Biochemist: The target is the large ribosomal subunit protein eL22: MGGQKKKQVLKFTLDCTHPVEDGIMDAANFEQFLQERIKVNGKAGNLGGGVVTIERSKSKITVTSEVPFSKRYLKYLTKKYLKKNNLGDWLCVVINQDEEEEEDKD

The starting binder is a nanobody: QVQLQESGGGLVQAGGSLRLSCAASRSISDDYSLNWYRQPPGMQRELVATINSDGSTNYADSVKGRFTISRDRARNTVYLQMNSLKPEDTGVYYCNALEIVEEEDELNIYWGQGTQVTVSS

With residues numbered sequentially along each chain, rather than by an antibody scheme, where does it sit?

Structural biologist: On a basic, partly aromatic patch of the target, comprising a helix bearing R72, Y73, Y76, L77 and K80, the V67–S70 loop, and the stretch from R37 to G42. The nanobody's CDR3 lays hydrophobic side chains against it and pairs backbone to backbone with that stretch. All structures and binding effects here are computed, not measured.

Biochemist: Call the best design so far the template. Its L107, in CDR3, touches target I38 and Y73 and hydrogen-bonds to the backbone of R37 and K39. How does the L107F mutant compare?

Structural biologist: It is predicted to bind more weakly, and has no reliable placement on the target. The rigid ring may be too bulky for a spot where the backbones must come close.

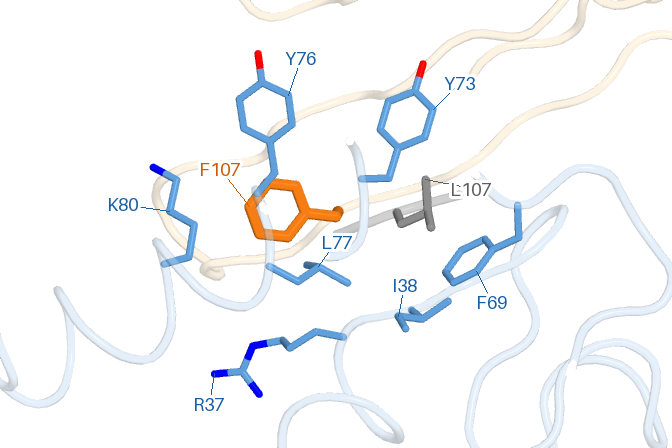
L107F near target I38, F69 and Y73, with the old side chain gray, the new one orange and target residues blue. Dashes in these pictures mark polar contacts in a single prediction; the text goes by what most predictions agree on, which may be fewer bonds.

Biochemist: CDR3's L98 rests against target F69 and Y73. What does L98A do to affinity?

Structural biologist: It lowers the predicted affinity, and the binding mode becomes uncertain. Alanine probably leaves a gap where leucine covers the aromatic rings.

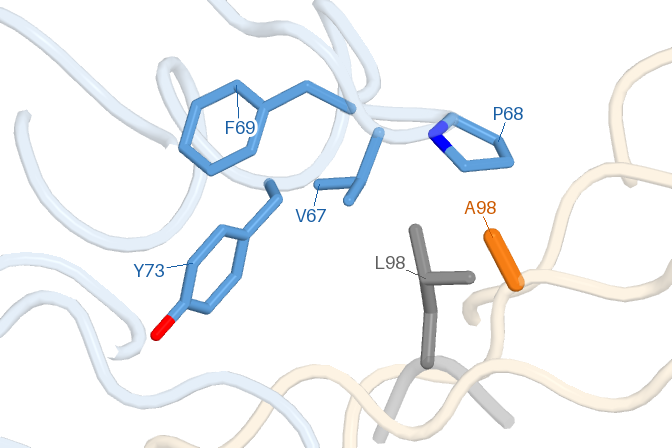
L98A with target V67, P68, F69 and Y73.

Biochemist: Back at L107, beside target I38 and Y73: weaker or stronger with L107I?

Structural biologist: Stronger, as modelled, so this becomes the template. Isoleucine keeps the backbone pairing and now meets target F69 and L77 along with Y73, while binder L98 picks up P68. Moving the branch point may improve the fit in this setting without adding bulk.

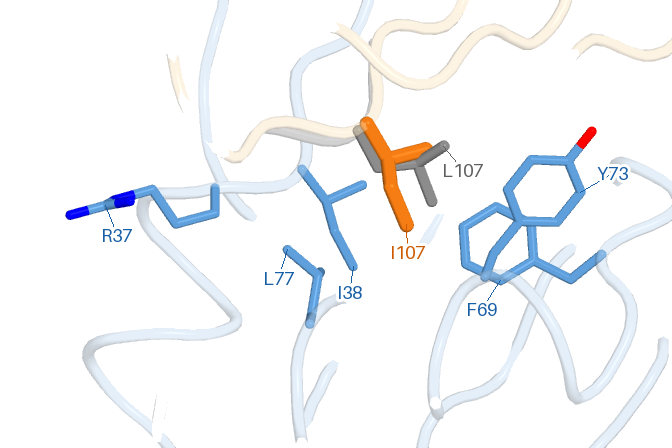
L107I amid target R37, I38, F69, Y73 and L77.

Biochemist: Its neighbour N108 only grazes target K39. Would N108K count as affinity maturation?

Structural biologist: No, predicted affinity erodes sharply, and no dependable pose emerges. A positive charge beside K39 is plausibly repelled, and could disturb the backbone pairing on either side.

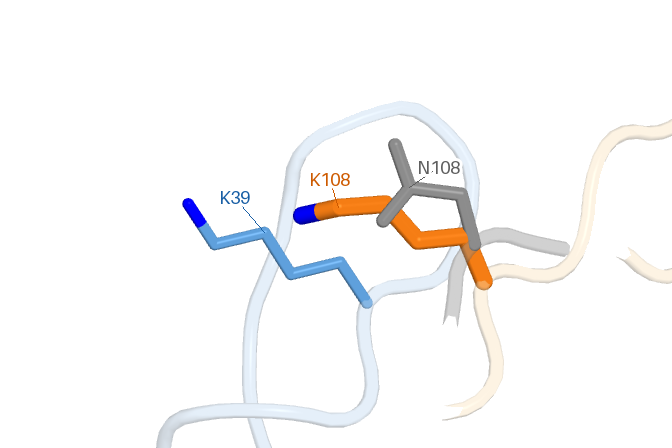
N108K near target K39, with the mutant overlaid on the template's pose.

Biochemist: D105 in CDR3 forms salt bridges with target R37, K80 and K84. Is D105Y predicted to bind more strongly?

Structural biologist: No, more weakly. Tyrosine still lies against K80, but the salt bridges vanish, as do the contacts of binder L98 with P68 and binder E106 with R37. This basic cluster seems to want a negative charge more than a ring.

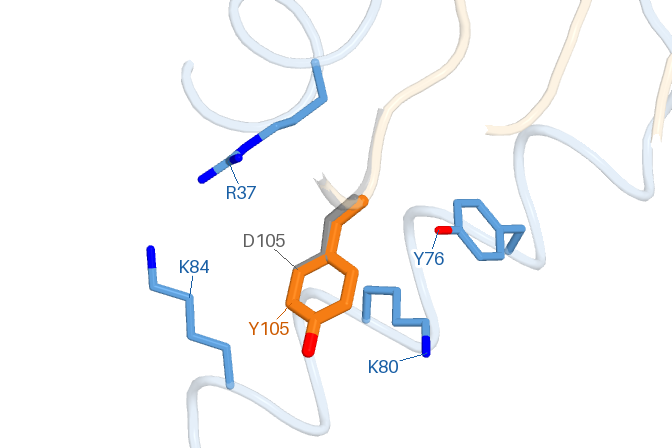
D105Y with target R37, Y76, K80 and K84.

Biochemist: I107 nestles among target F69, Y73 and L77. Is I107V a gain or a loss?

Structural biologist: A wash in the predictions. Valine keeps the same partners and backbone bonds, so isoleucine's extra carbon apparently adds little. The template keeps I107.

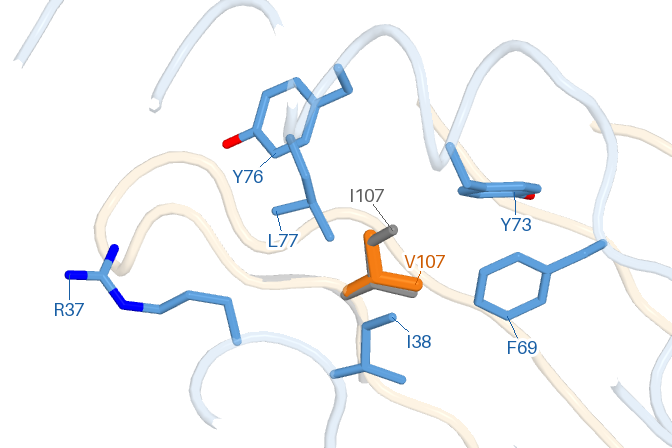
I107V with target F69, Y73, Y76 and L77.

Biochemist: In CDR1, S33 just brushes target P68 and Y73. How does the S33D mutant bind relative to the template?

Structural biologist: More tightly, by prediction, and it is carried forward. The aspartate forms a salt bridge with target R72. Binder D31 gives up its own bridge to that arginine for a hydrogen bond involving the backbone, and binder E104 loses its bond to R37. Position 33 is probably the better place from which to meet R72's charge.

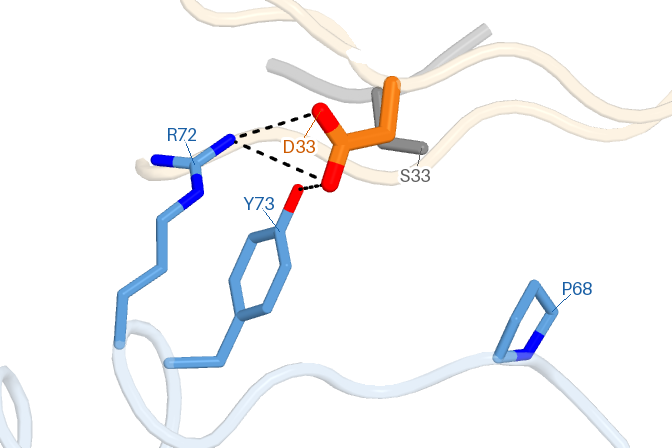
S33D with target P68, R72 and Y73.

Biochemist: With D33 now paired to target R72, what does D33E do to affinity?

Structural biologist: The computed affinity drops. Glutamate lies against target Y73 instead, and the R72 bridge reverts to binder D31. Binder D105 gains a bridge to K84, which evidently does not compensate. The charge is unchanged, so the longer side chain likely misplaces it.

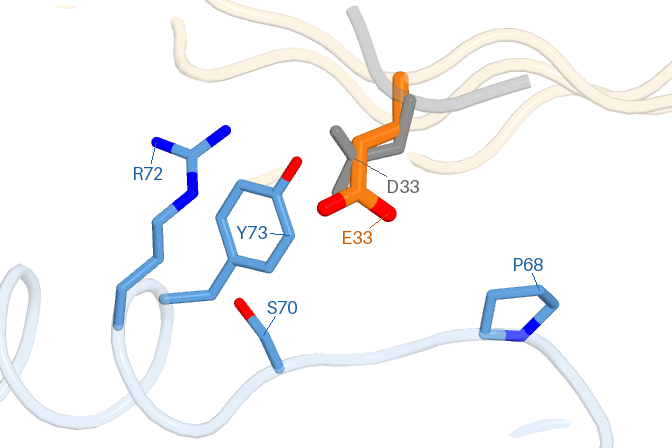
D33E with target P68, S70, R72 and Y73.

Biochemist: In this template, L98 contacts target F69. Weaker or stronger with L98V?

Structural biologist: Predicted weaker. Valine touches both P68 and F69, yet binder D33 loses its salt bridge to R72. Taken with the alanine mutant, this suggests that leucine's reach helps seat the nanobody so that CDR1 can engage.

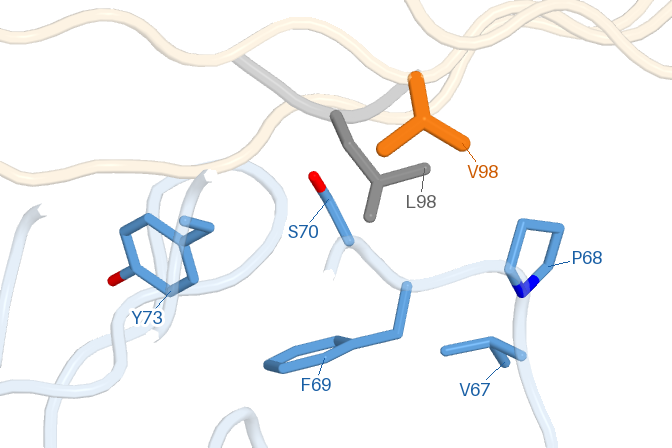
L98V with target V67, P68, F69, S70 and Y73.

Biochemist: CDR3's E106 lies along target K39. Does E106D mature affinity?

Structural biologist: No, modelled affinity stays flat, and E106 remains. Aspartate keeps the K39 contact and hydrogen-bonds to the backbone of target N41 and G42, while binder E104 gains a bond to K39. Extra hydrogen bonds may bring little when they merely replace bonds to water.

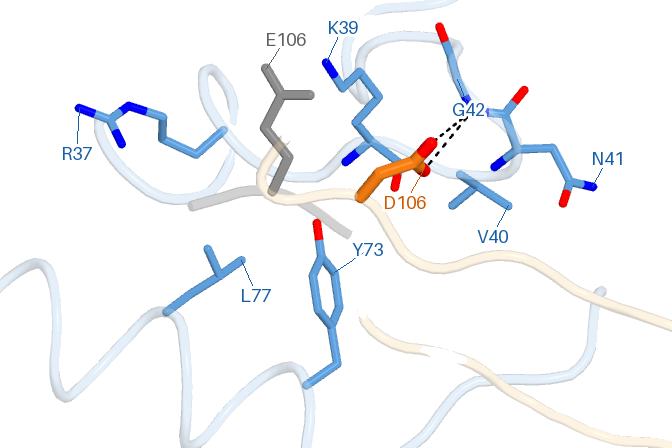
E106D with target K39, V40, N41 and G42.

Biochemist: D31 in CDR1 has that backbone hydrogen bond with target R72. Is D31S expected to bind more strongly?

Structural biologist: No, it looks comparable, and the template stands. Serine makes only glancing contact with R72, and the binder's framework Y37 shifts from target P68 to V67. With D33 supplying the salt bridge, the charge at 31 appears dispensable.

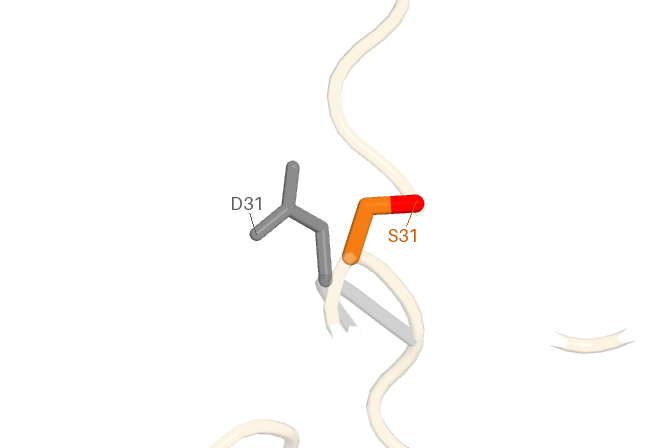
D31S, with no target residue close enough to be drawn.

Biochemist: N108 has no lasting contact with the target in this template. Gain or loss for N108Y?

Structural biologist: A predicted loss. The ring leans on target K39 and binder E104 regains its bond to R37, but binder D105 loses its bridge to R37 and binder I109 leaves V67. Lysine and tyrosine are both larger than asparagine, so bulk here may unsettle CDR3, with positive charge an added penalty.

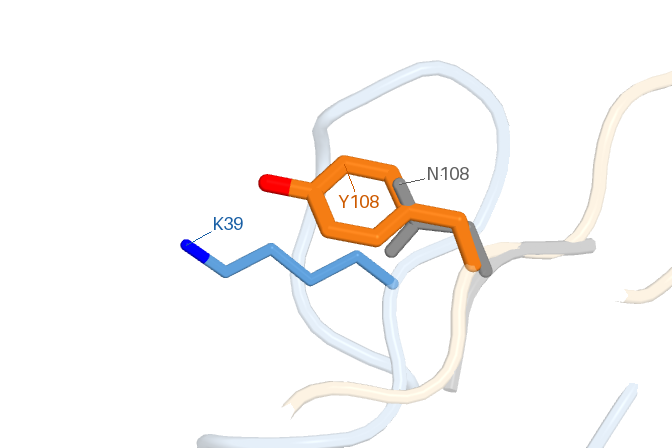
N108Y beside target K39.

Biochemist: E102, also in CDR3, rests against target Y76. How does E102Y compare with the template?

Structural biologist: It is predicted to bind about as well, and is not adopted. Tyrosine also sits against Y76, while target R37 trades its bridge with binder D105 for a hydrogen bond with binder E104. The Y76 contact seems to need neither a charge nor a ring specifically.

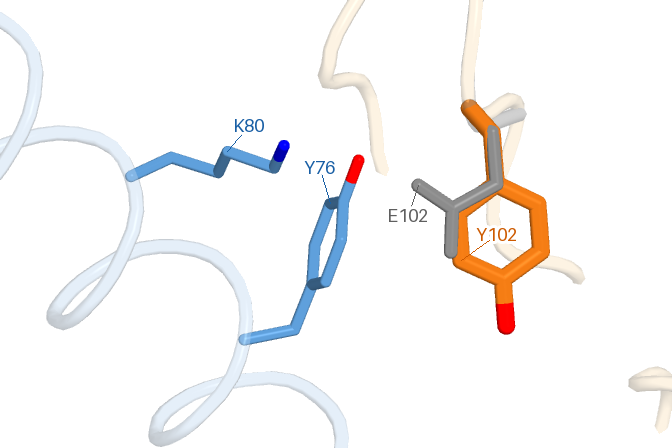
E102Y with target Y76 and K80.

Biochemist: I107 now touches target F69 and Y73, and pairs with the K39 backbone. What does I107L, restoring the original residue, do to affinity?

Structural biologist: It raises the predicted affinity, giving a new template. Leucine keeps those contacts and extends the backbone pairing to N41, while binder D33 and L98 each gain a contact with R72.

Biochemist: Yet isoleucine came out ahead earlier.

Structural biologist: That was with serine at 33. D33 may shift the pose enough to suit leucine, though variation between predictions could also contribute. The safer lesson is that this spot accepts branched aliphatic residues, in an order that can change with context.

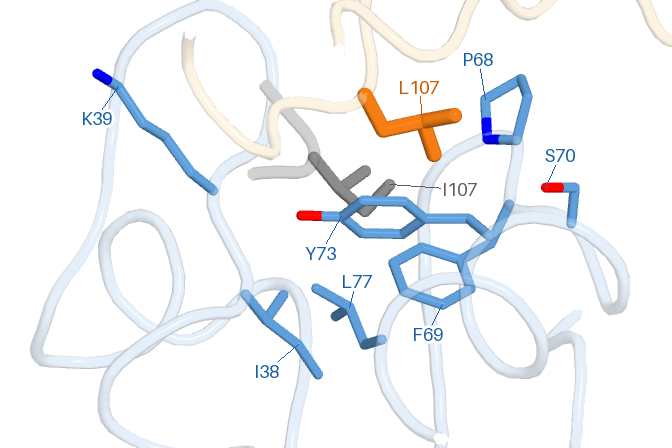
I107L amid target I38, K39, F69, Y73 and L77.

Biochemist: S29 in CDR1 makes no persistent contact with the target. Weaker or stronger with S29N?

Structural biologist: Neither, according to the prediction. Asparagine stays clear too, so this polar swap probably just faces solvent. S29 stays.

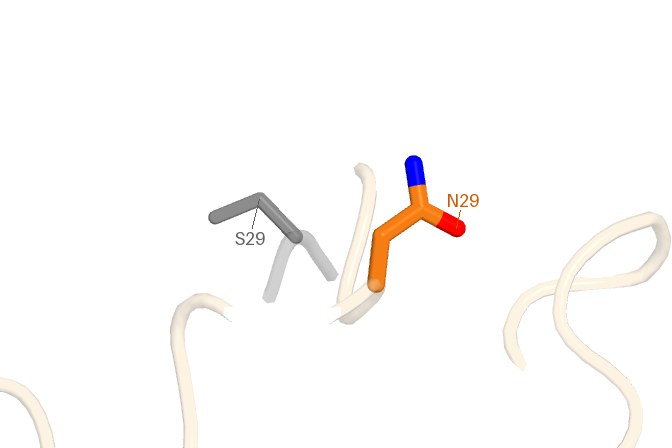
S29N, with no target residue near enough to show.

Biochemist: E103 is in CDR3 but has no stable partner on the target. Would E103A improve affinity?

Structural biologist: No, computed affinity holds level, and the template is unchanged. Alanine finds no partner either. Even against a basic target, an acid seems to matter little unless it is placed to pair.

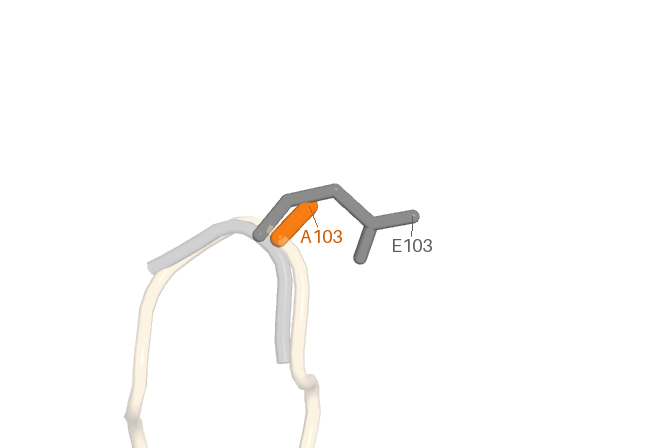
E103A, with no target residue within drawing range.

Biochemist: CDR3's I100 sits against target R72, Y73 and Y76. Is I100F predicted to bind more strongly?

Structural biologist: No, far more weakly, and the complex cannot be modelled with any assurance. Isoleucine presumably fits closely against the helix, leaving no room for a phenyl ring. Aromatic neighbours alone do not make a site suit an aromatic residue.

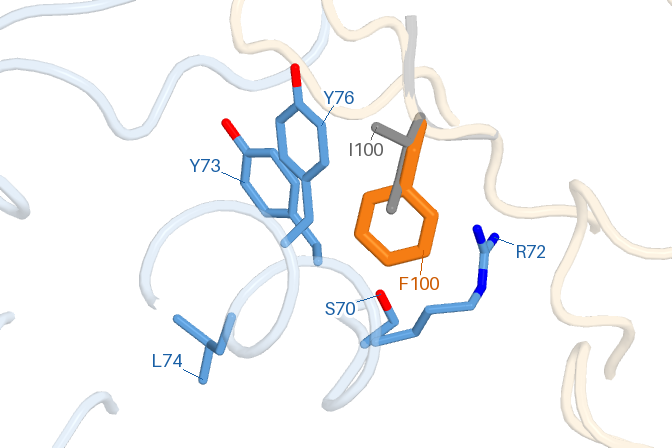
I100F near target R72, Y73 and Y76, with the mutant overlaid on the template's pose.

Biochemist: N52 in CDR2 does not consistently reach the target. Is N52T a gain or a loss?

Structural biologist: Seemingly neither, as computed. Threonine also stays out of contact, which probably explains the indifference. The template keeps N52.

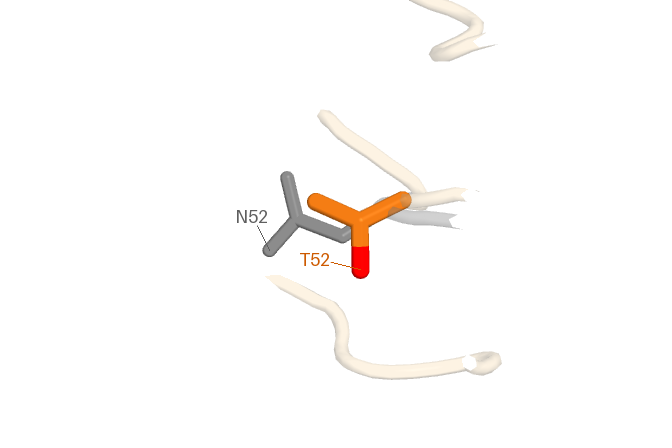
N52T, with no target residue close enough to appear.

Biochemist: Which design comes out best overall?

Structural biologist: The template that emerges from I107L: QVQLQESGGGLVQAGGSLRLSCAASRSISDDYDLNWYRQPPGMQRELVATINSDGSTNYADSVKGRFTISRDRARNTVYLQMNSLKPEDTGVYYCNALEIVEEEDELNIYWGQGTQVTVSS

Because position 107 returns to leucine, it differs from the start only by S33D. It is predicted to bind far better than the starting nanobody, although confidence in the modelled interface is only moderate.

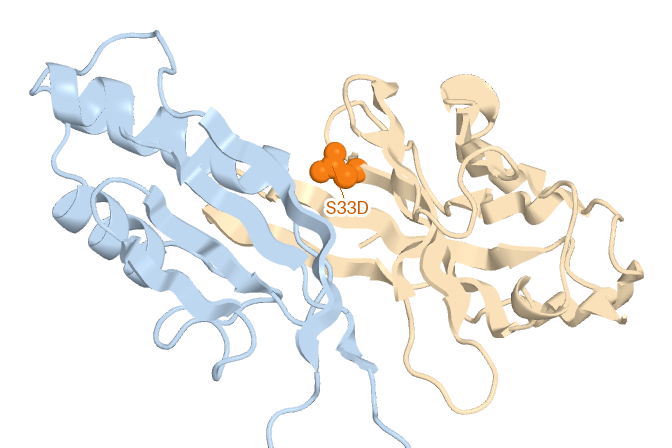
The whole final complex, with the target pale blue, the binder pale orange and the changed side chain, D33, as orange spheres.

Biochemist: So what does this target want from a binder?

Structural biologist: The predictions favor an aliphatic core with precisely placed acids around it. In the binder, that means leucine at 98 against target P68 and F69, isoleucine at 100 against R72, Y73 and Y76, and a branched aliphatic residue at 107 against F69 and Y73. Leucine does best there once D33 is present, with its backbone paired to target K39 and N41. Binder I109 and the framework's Y37 and W111 add contacts around target P68, though no mutant probes them.

For charge, they favor aspartate at binder position 33, facing target R72, and at 105, facing K80. Positions 29, 31, 52, 102, 103 and 106 tolerate the substitutions tried, without predicted gain. They disfavor phenylalanine at 100 or 107, shortening L98, lengthening D33, trading D105's charge for a ring, and putting a large residue at 108, especially a positive one beside target K39.